The target is the Helix-turn-helix type 11 domain-containing protein from Pseudomonadota.

Target sequence: MKRDARLFDIVQVLRDGRLHTAGELARALGVSTRTIWRDMEMLAATGIPVTGERGLGYLLRAPLMLPPTMLTPEELEALIEGLRHVGQDGHPNARAARSLLYKVATLLPQTGIDPDPKDN

Starting binder sequence: QKEYSKKELKELIKVVRNLMKLWRKEFEKYLKKYGGKGDSELGVIYQVIYRQLQQRYREFKRELKNQ

The predicted pose of the binder on its target:
Amino acid sequence: MKRDARLFDIVQVLRDGRLHTAGELARALGVSTRTIWRDMEMLAATGIPVTGERGLGYLLRAPLMLPPTMLTPEELEALIEGLRHVGQDGHPNARAARSLLYKVATLLPQTGIDPDPKDN
Amino acid sequence: QKEYSKKELKELIKVVRNLMKLWRKEFEKYLKKYGGKGDSELGVIYQVIYRQLQQRYREFKRELKNQ
């Protein structure tokens, strides 16, 4: 399907982390700006983390790399306690909180945290 | 904004499945080029995009079943 290949190619262009206008994407892919507008709506619907506006340009949101940092035992306890709270009460960020708990448990096995916990 | 017709859901499922296939092929090329280490910035972006596509695929399939 030609659209699916074009959607893939758009993401490859956005991979450089720079802002790209609809006009730039249209030229790069050989389509109209109207086609790019529809393509960007489709990409957003598919869950690919694109952001932007028709007149301003589009960006692929890259995940943030957290630099190495030292946590005190107390800071780590507060982090875990907060993430468990957010993860359990139907909070809008519950999935993100559980995902981060999984990373903490995986990267810091000395915490003894179960990376796939049952409800407390 | 998140309400899709049955026809739209079928289209979205097809698009997401095809994108997952294309991304898997691209990641396999990346692993062959770098000896299977998969630890670069490209590997991280691939994992994020693929996970988002998987999540949307499951959500759309569930929503279609409920219609």

The structures and outcomes here are all computed predictions, with no measured affinities behind them.

Q: How does the binder fare with E11→Y + L19→R + E26→W, all in its first helix?

A: This design ranks far worse than the parent sequence, which is kept. In the parent, E11 forms a salt bridge with target R3, L19 rests against target L7, F8 and T46, and E26 touches F8. The variant cannot be placed reliably on the target. Losing a charge pair and putting arginine into a largely nonpolar patch are both plausible causes.

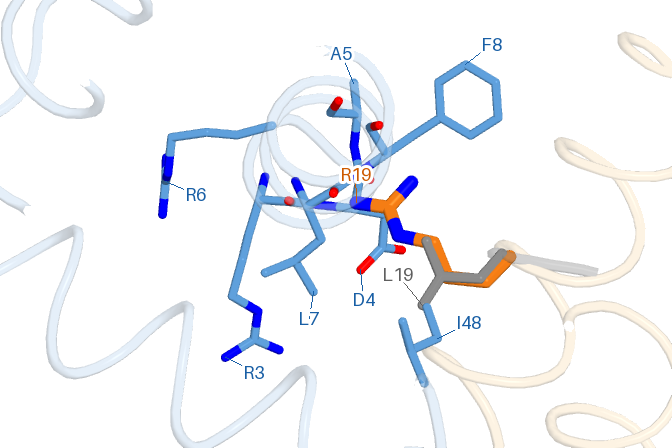
L19→R laid onto the parent's pose near target D4, L7 and F8, with the old side chain gray, the new one orange and target residues blue. These views use one predicted model apiece and draw its polar contacts as dashes; the text counts only contacts that most of the models share.

Q: What follows from Q52→R in the binder's second helix?

A: The mutation is predicted to be tolerated, with essentially no change in rank, and is not carried forward. Q52 only grazes target T46 and G47, while the longer arginine lies against G47 and P49. Neither loop residue offers it an opposite charge, which may be why the added contact earns nothing.

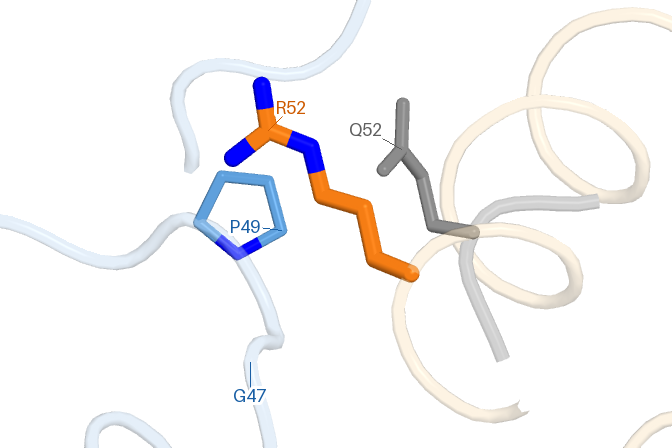
Q52→R beside target G47 and P49.

Q: What about L19→I + I49→Y, one mutation in each helix?

A: By the score the pair is far inferior, so the parent sequence stays. Binder L19 normally meets target L7, F8 and T46, and binder I49 meets target I48 and L60. No dependable bound structure emerges for the variant. Isoleucine branches closer to the backbone than leucine, and tyrosine is much bulkier than isoleucine, so either could spoil a close fit.

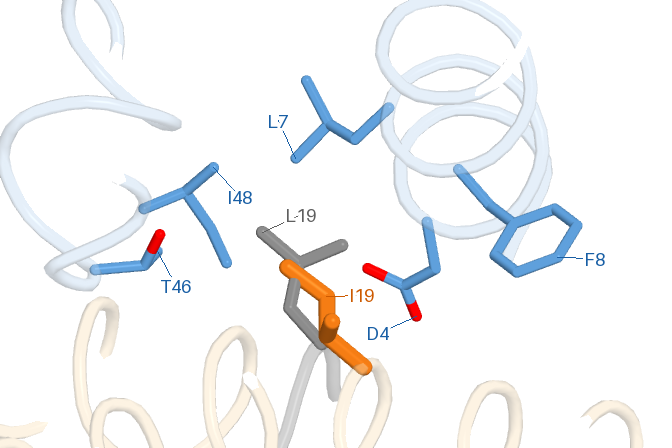
L19→I among target L7, F8, T46 and I48.

Q: How does E11→T + I49→S compare with the parent sequence?

A: It ranks far worse and is dropped. Threonine cannot supply the charge that binder E11 pairs with target R3, and small, polar serine is a poor substitute for I49 against the target's greasy I48 and L60. The variant's placement is uncertain, and the cost cannot be divided between the two mutations.

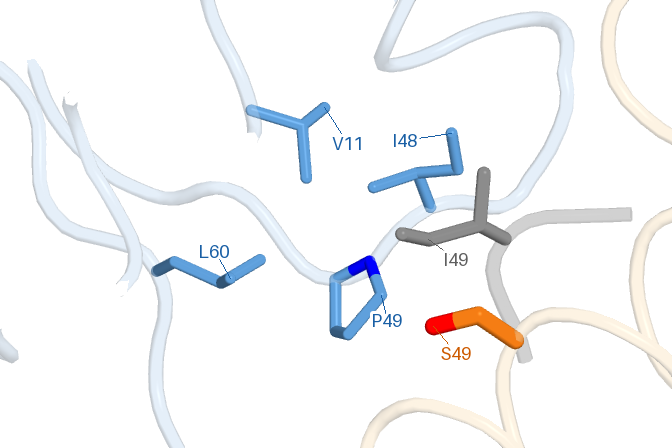
I49→S near target V11, I48, P49 and L60.

Q: What happens with L42→A + V48→P in the second helix?

A: The rank hardly moves, and the parent sequence is retained. Alanine gives up the contact of binder L42 with target R15, and proline only brushes target P63, where valine sat against it. Binder L12 also loses touch with target M42. These contacts seem to contribute little in their original form.

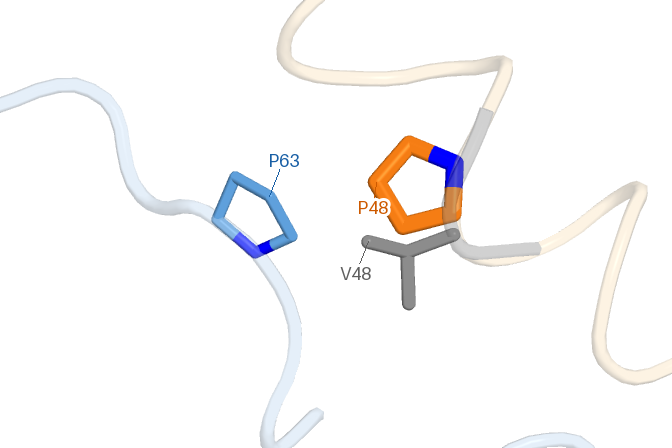
V48→P beside target P63, with the old binder laid onto the new pose.

Q: What is the effect of L22→M + F60→A?

A: Together they are predicted to be advantageous, and this design becomes the parent sequence. Binder L22 touched only target F8, whereas the longer, flexible methionine reaches D4, A5 and F8. Binder F60 made slight contact with target A45, and alanine makes no lasting contact.

Elsewhere, binder L12 shifts from target M42 to A45 and T46, while L19 loses target L7 and R56 loses target G47. Methionine's wider coverage could explain the gain, but so could the resettling that accompanies removal of a large ring.

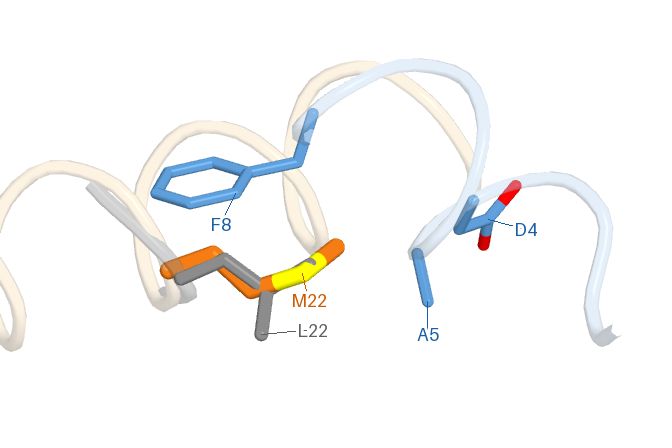
L22→M against target D4, A5 and F8.

Q: How does L19→F perform on its own?

A: It is predicted to be severely damaging and is discarded. In the parent sequence, binder L19 fits against target F8 and T46. With phenylalanine, the binder has no reliable position on the target. Since both side chains are nonpolar, the likely problem is shape, consistent with the earlier designs carrying arginine or isoleucine here.

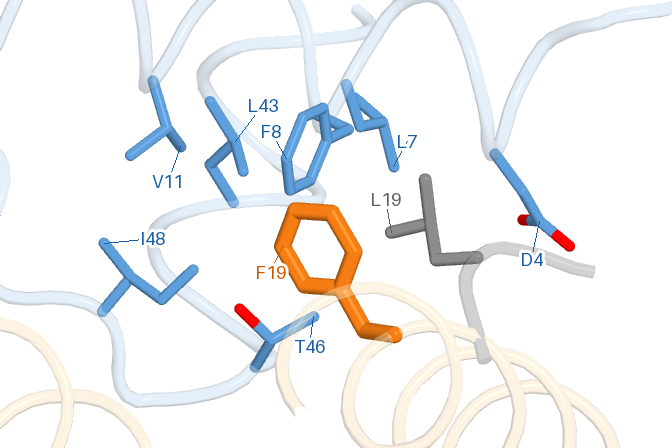
L19→F surrounded by target L7, F8, V11, L43, T46 and I48.

Q: Where does E11→K + V15→D + R56→D rank?

A: It ranks far worse than the parent sequence, which stands. Binder E11 paired with target R3, V15 touched target M42, and R56 hydrogen-bonded to the backbone of target A45 while lying along A45 and T46. The new arrangement is unresolved. Lysine could repel R3, and aspartate offers neither valine's nonpolar surface nor arginine's reach and hydrogen-bond donors.

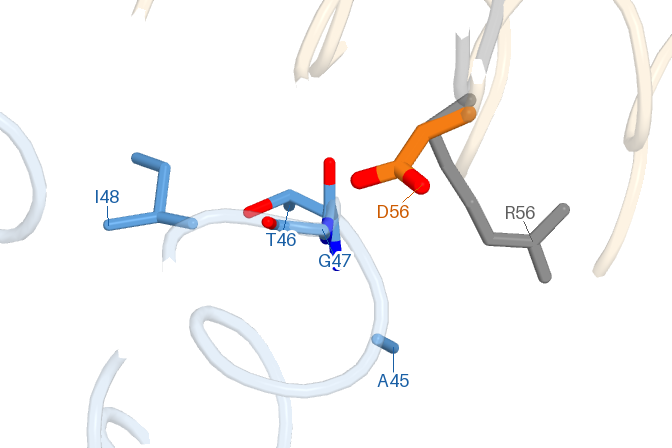
R56→D laid onto the parent's pose near target A45, T46, G47 and I48.

Q: What does V15→L do in the first helix?

A: This design is inferior by the score and is not kept. Binder V15 touched target M42 alone, while leucine touches D4, L7, M42 and T46, and binder R56 regains target G47. However, binder E11 loses its salt bridge to target R3, and N18 no longer nestles against target D4. The larger side chain may nudge its neighbours out of place, so more contact at one position need not help overall.

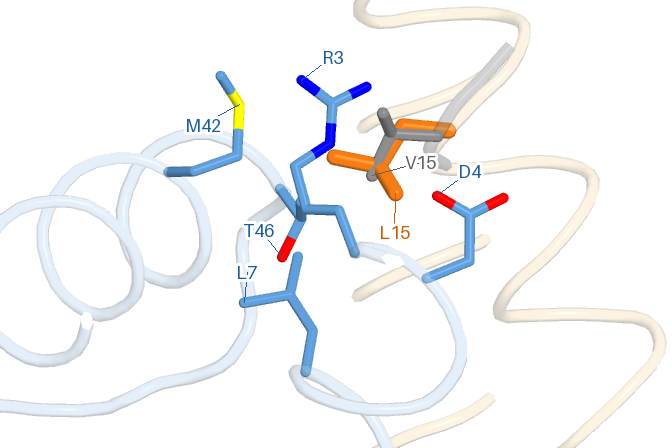
V15→L among target R3, D4, L7, M42 and T46.

Q: How do L42→M + Y46→V + R56→Y work out?

A: The combination is predicted to be highly damaging, leaving the parent sequence in place. Methionine preserves the contact of binder position 42 with target R15, but valine cannot make Y46's hydrogen bond to that arginine. Tyrosine at 56 touches target T46, G47 and R95 without the hydrogen bond to the A45 backbone.

Binder L19 gains target L7 and W23 gains target Q12 and R15, while V44 loses target P63. The lost hydrogen bonds may outweigh the new contacts, though neither is tested alone.

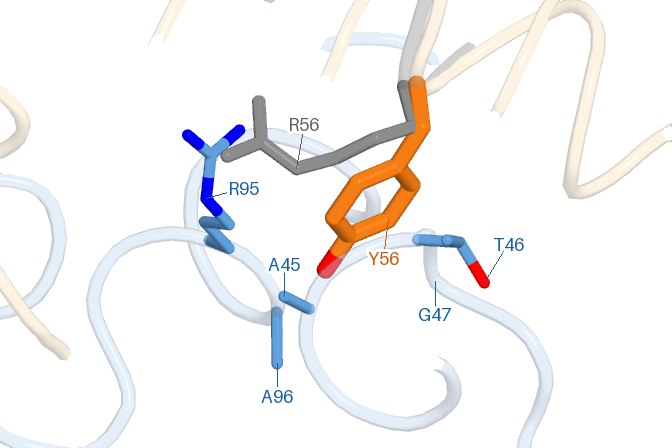
R56→Y near target A45, T46, G47 and R95, with the old binder laid onto the new pose.

Q: What comes of M22→F?

A: Phenylalanine ranks worse, so methionine stays. Both touch target D4, A5 and F8, and binder L19 even regains target L7. The contacts do not explain the decline, although a rigid ring may adapt to this surface less well than a flexible chain.

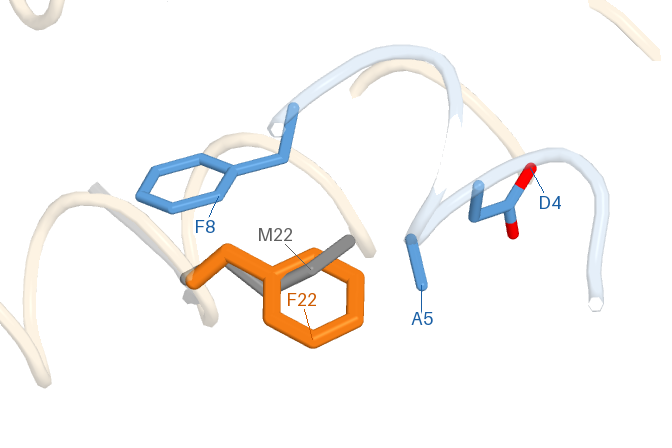
M22→F against target D4, A5 and F8.

Q: How does the binder respond to E11→D + E41→M + R56→L?

A: The result is far inferior by the score, and the parent sequence is unchanged. Aspartate keeps the charge of binder E11 but has less reach toward target R3. Binder E41 had touched target M65, and leucine at 56 cannot reproduce arginine's hydrogen bond to the target A45 backbone. With no trustworthy model of the complex, the responsible mutation is unclear.

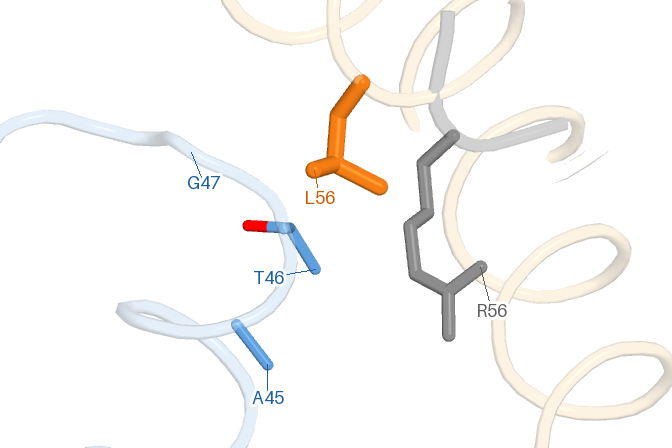
R56→L near target A45, T46 and G47.

Q: What happens with V15→D + R56→D when E11 is left intact?

A: This design also ranks far worse and is set aside. Again the binder finds no settled position, so the earlier E11→K is not needed to produce such a drop. Placing a charge where binder V15 met target M42, removing R56's hydrogen bond to target A45, or both, appears to be enough.

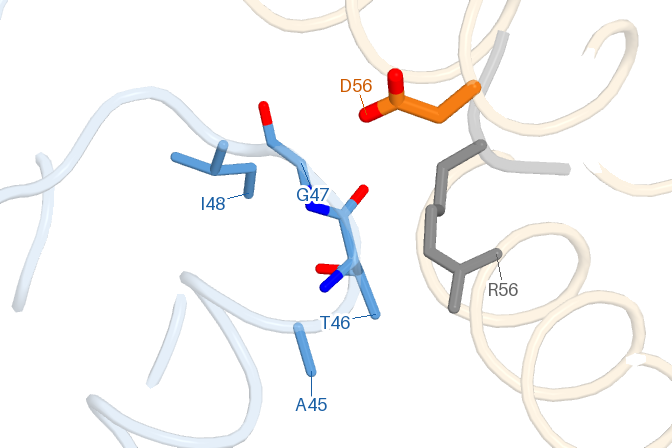
R56→D near target A45, T46, G47 and I48.

Q: What is the outcome of L42→R + I49→D?

A: A large drop in rank rules out the pair. Arginine at binder position 42 loses steady contact with the target, perhaps repelled by R15. Aspartate at 49 forms a salt bridge with R15 in place of isoleucine's contact with target I48.

Binder V44 and V48 both leave target P63, R51 picks up target Y102 and D116, and R56 comes near the like charge of target R95. The binder appears to have shifted, and its new salt bridges do not compensate.

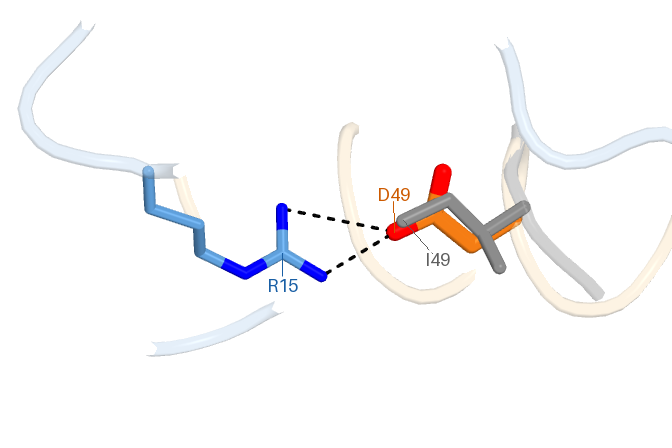
I49→D beside target R15, with the old binder laid onto the new pose.

Q: How does V48→Y fare?

A: Tyrosine is superior by the score and enters the parent sequence. Like valine, it sits against target P63, while binder V15 gains target D4 and R56 regains target G47. Aromatic rings often stack well on proline, so a broader contact in this loop may help seat the binder.

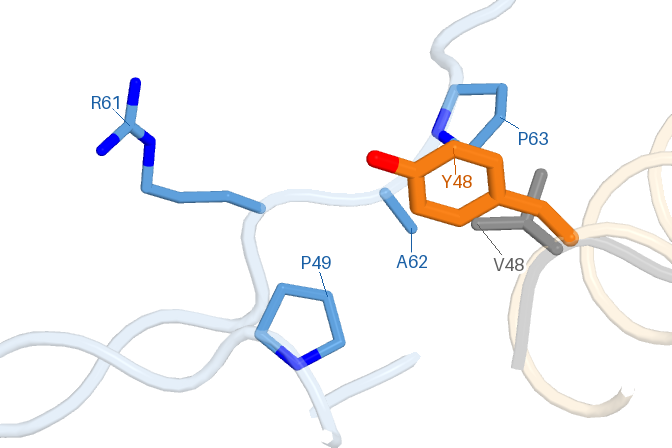
V48→Y beside target P49, R61, A62 and P63.

Q: What results from N18→S + W23→F + L42→D?

A: This design ranks better, and all three mutations are carried forward. Serine at binder position 18 preserves the hydrogen bond and contact with target D4, and phenylalanine at 23 still covers target F8 and V11. Aspartate at 42 turns a simple contact with target R15 into a salt bridge.

Binder Y46 also settles against R15, while V15 loses target D4. The new charge pair is an appealing explanation, but the two smaller side chains may contribute as well.

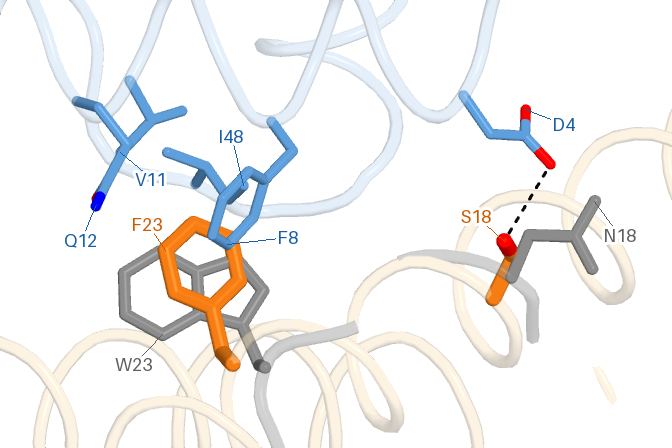
W23→F and N18→S near target D4, F8, V11 and Q12.

Q: What about I45→L + Q54→A?

A: The pair is predicted to be tolerated, ranking about level with the parent sequence, and is not adopted. Binder I45 rested on target A62, whereas leucine only skims R15, L60 and A62, and binder Y46 lies less closely against R15. Position 54 has no persistent target contact in either form. These small differences seem to matter little.

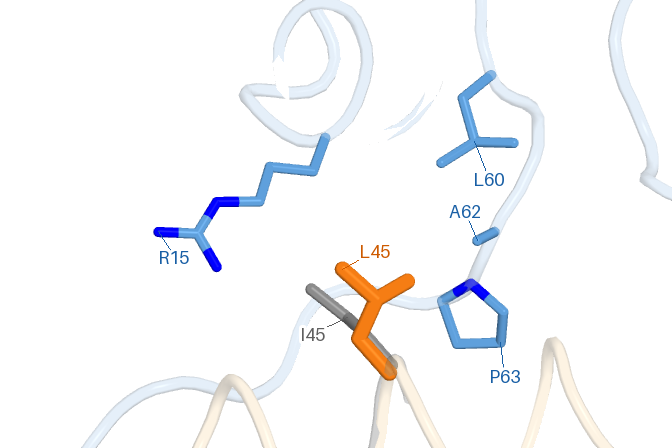
I45→L near target R15, L60, A62 and P63.

Q: How does M22→H + R56→L compare?

A: It is far inferior by the score and is not taken up. Histidine at binder position 22 keeps target A5 and F8 but loses D4. Leucine at 56 still touches target T46 and G47 but lacks the hydrogen bond to the A45 backbone. Either loss could matter, and the two are not separated here.

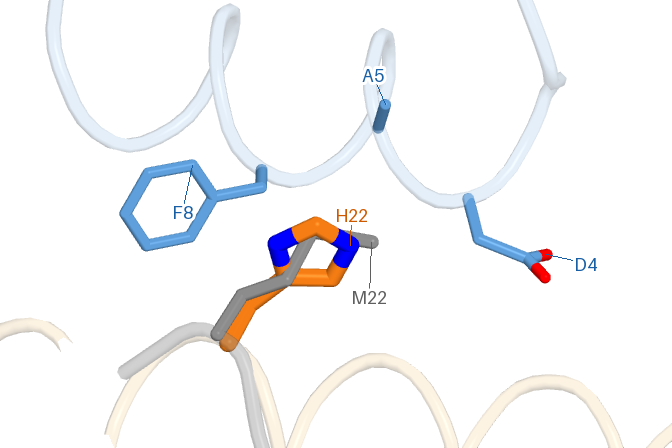
M22→H beside target D4, A5 and F8.

The best design overall carries N18→S + L22→M + W23→F + L42→D + V48→Y + F60→A. It ranks far better than the starting binder, and its interface is predicted with confidence.

Final binder sequence: QKEYSKKELKELIKVVRSLMKMFRKEFEKYLKKYGGKGDSEDGVIYQYIYRQLQQRYREAKRELKNQ

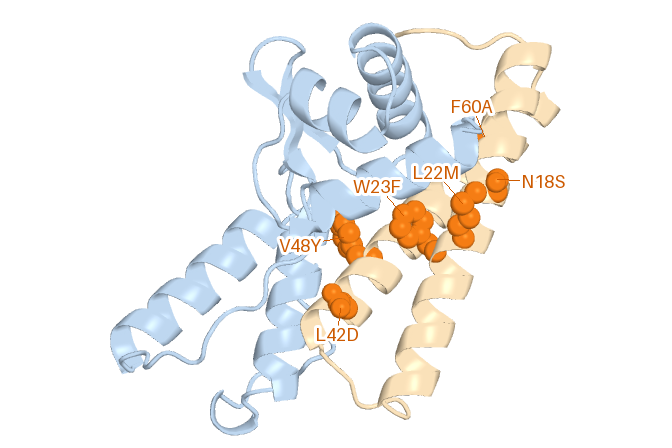
The whole final complex, with the target pale blue, the binder pale orange and side chains that differ from the start shown as orange spheres.

The predictions favor a closely fitted nonpolar centre against target L7, F8, V11, M42, T46 and I48. On the binder's first helix, that means compact valine at 15, leucine at 19, flexible methionine at 22 and an aromatic ring at 23, supported by L12 and V16. On the second, I49 and L53 cover target I48, and tyrosine at 48 lies against target P49 and P63.

Around this centre, the favored design pairs binder E11 with target R3 and binder D42 with target R15. Its hydrogen bonds run from S18 to target D4, from Y46 to target Q12 and R15, and from R56 to the backbone of target A45. Every design replacing E11, I49 or R56 ranks far worse, though always with other mutations present.

The clearest things to avoid are extra bulk at binder positions 15 and 19 and a phenylalanine at 22, each predicted to be damaging alone. Combined mutations also argue against charges at 15, 19 or 49, and against a positive charge at 42 facing target R15.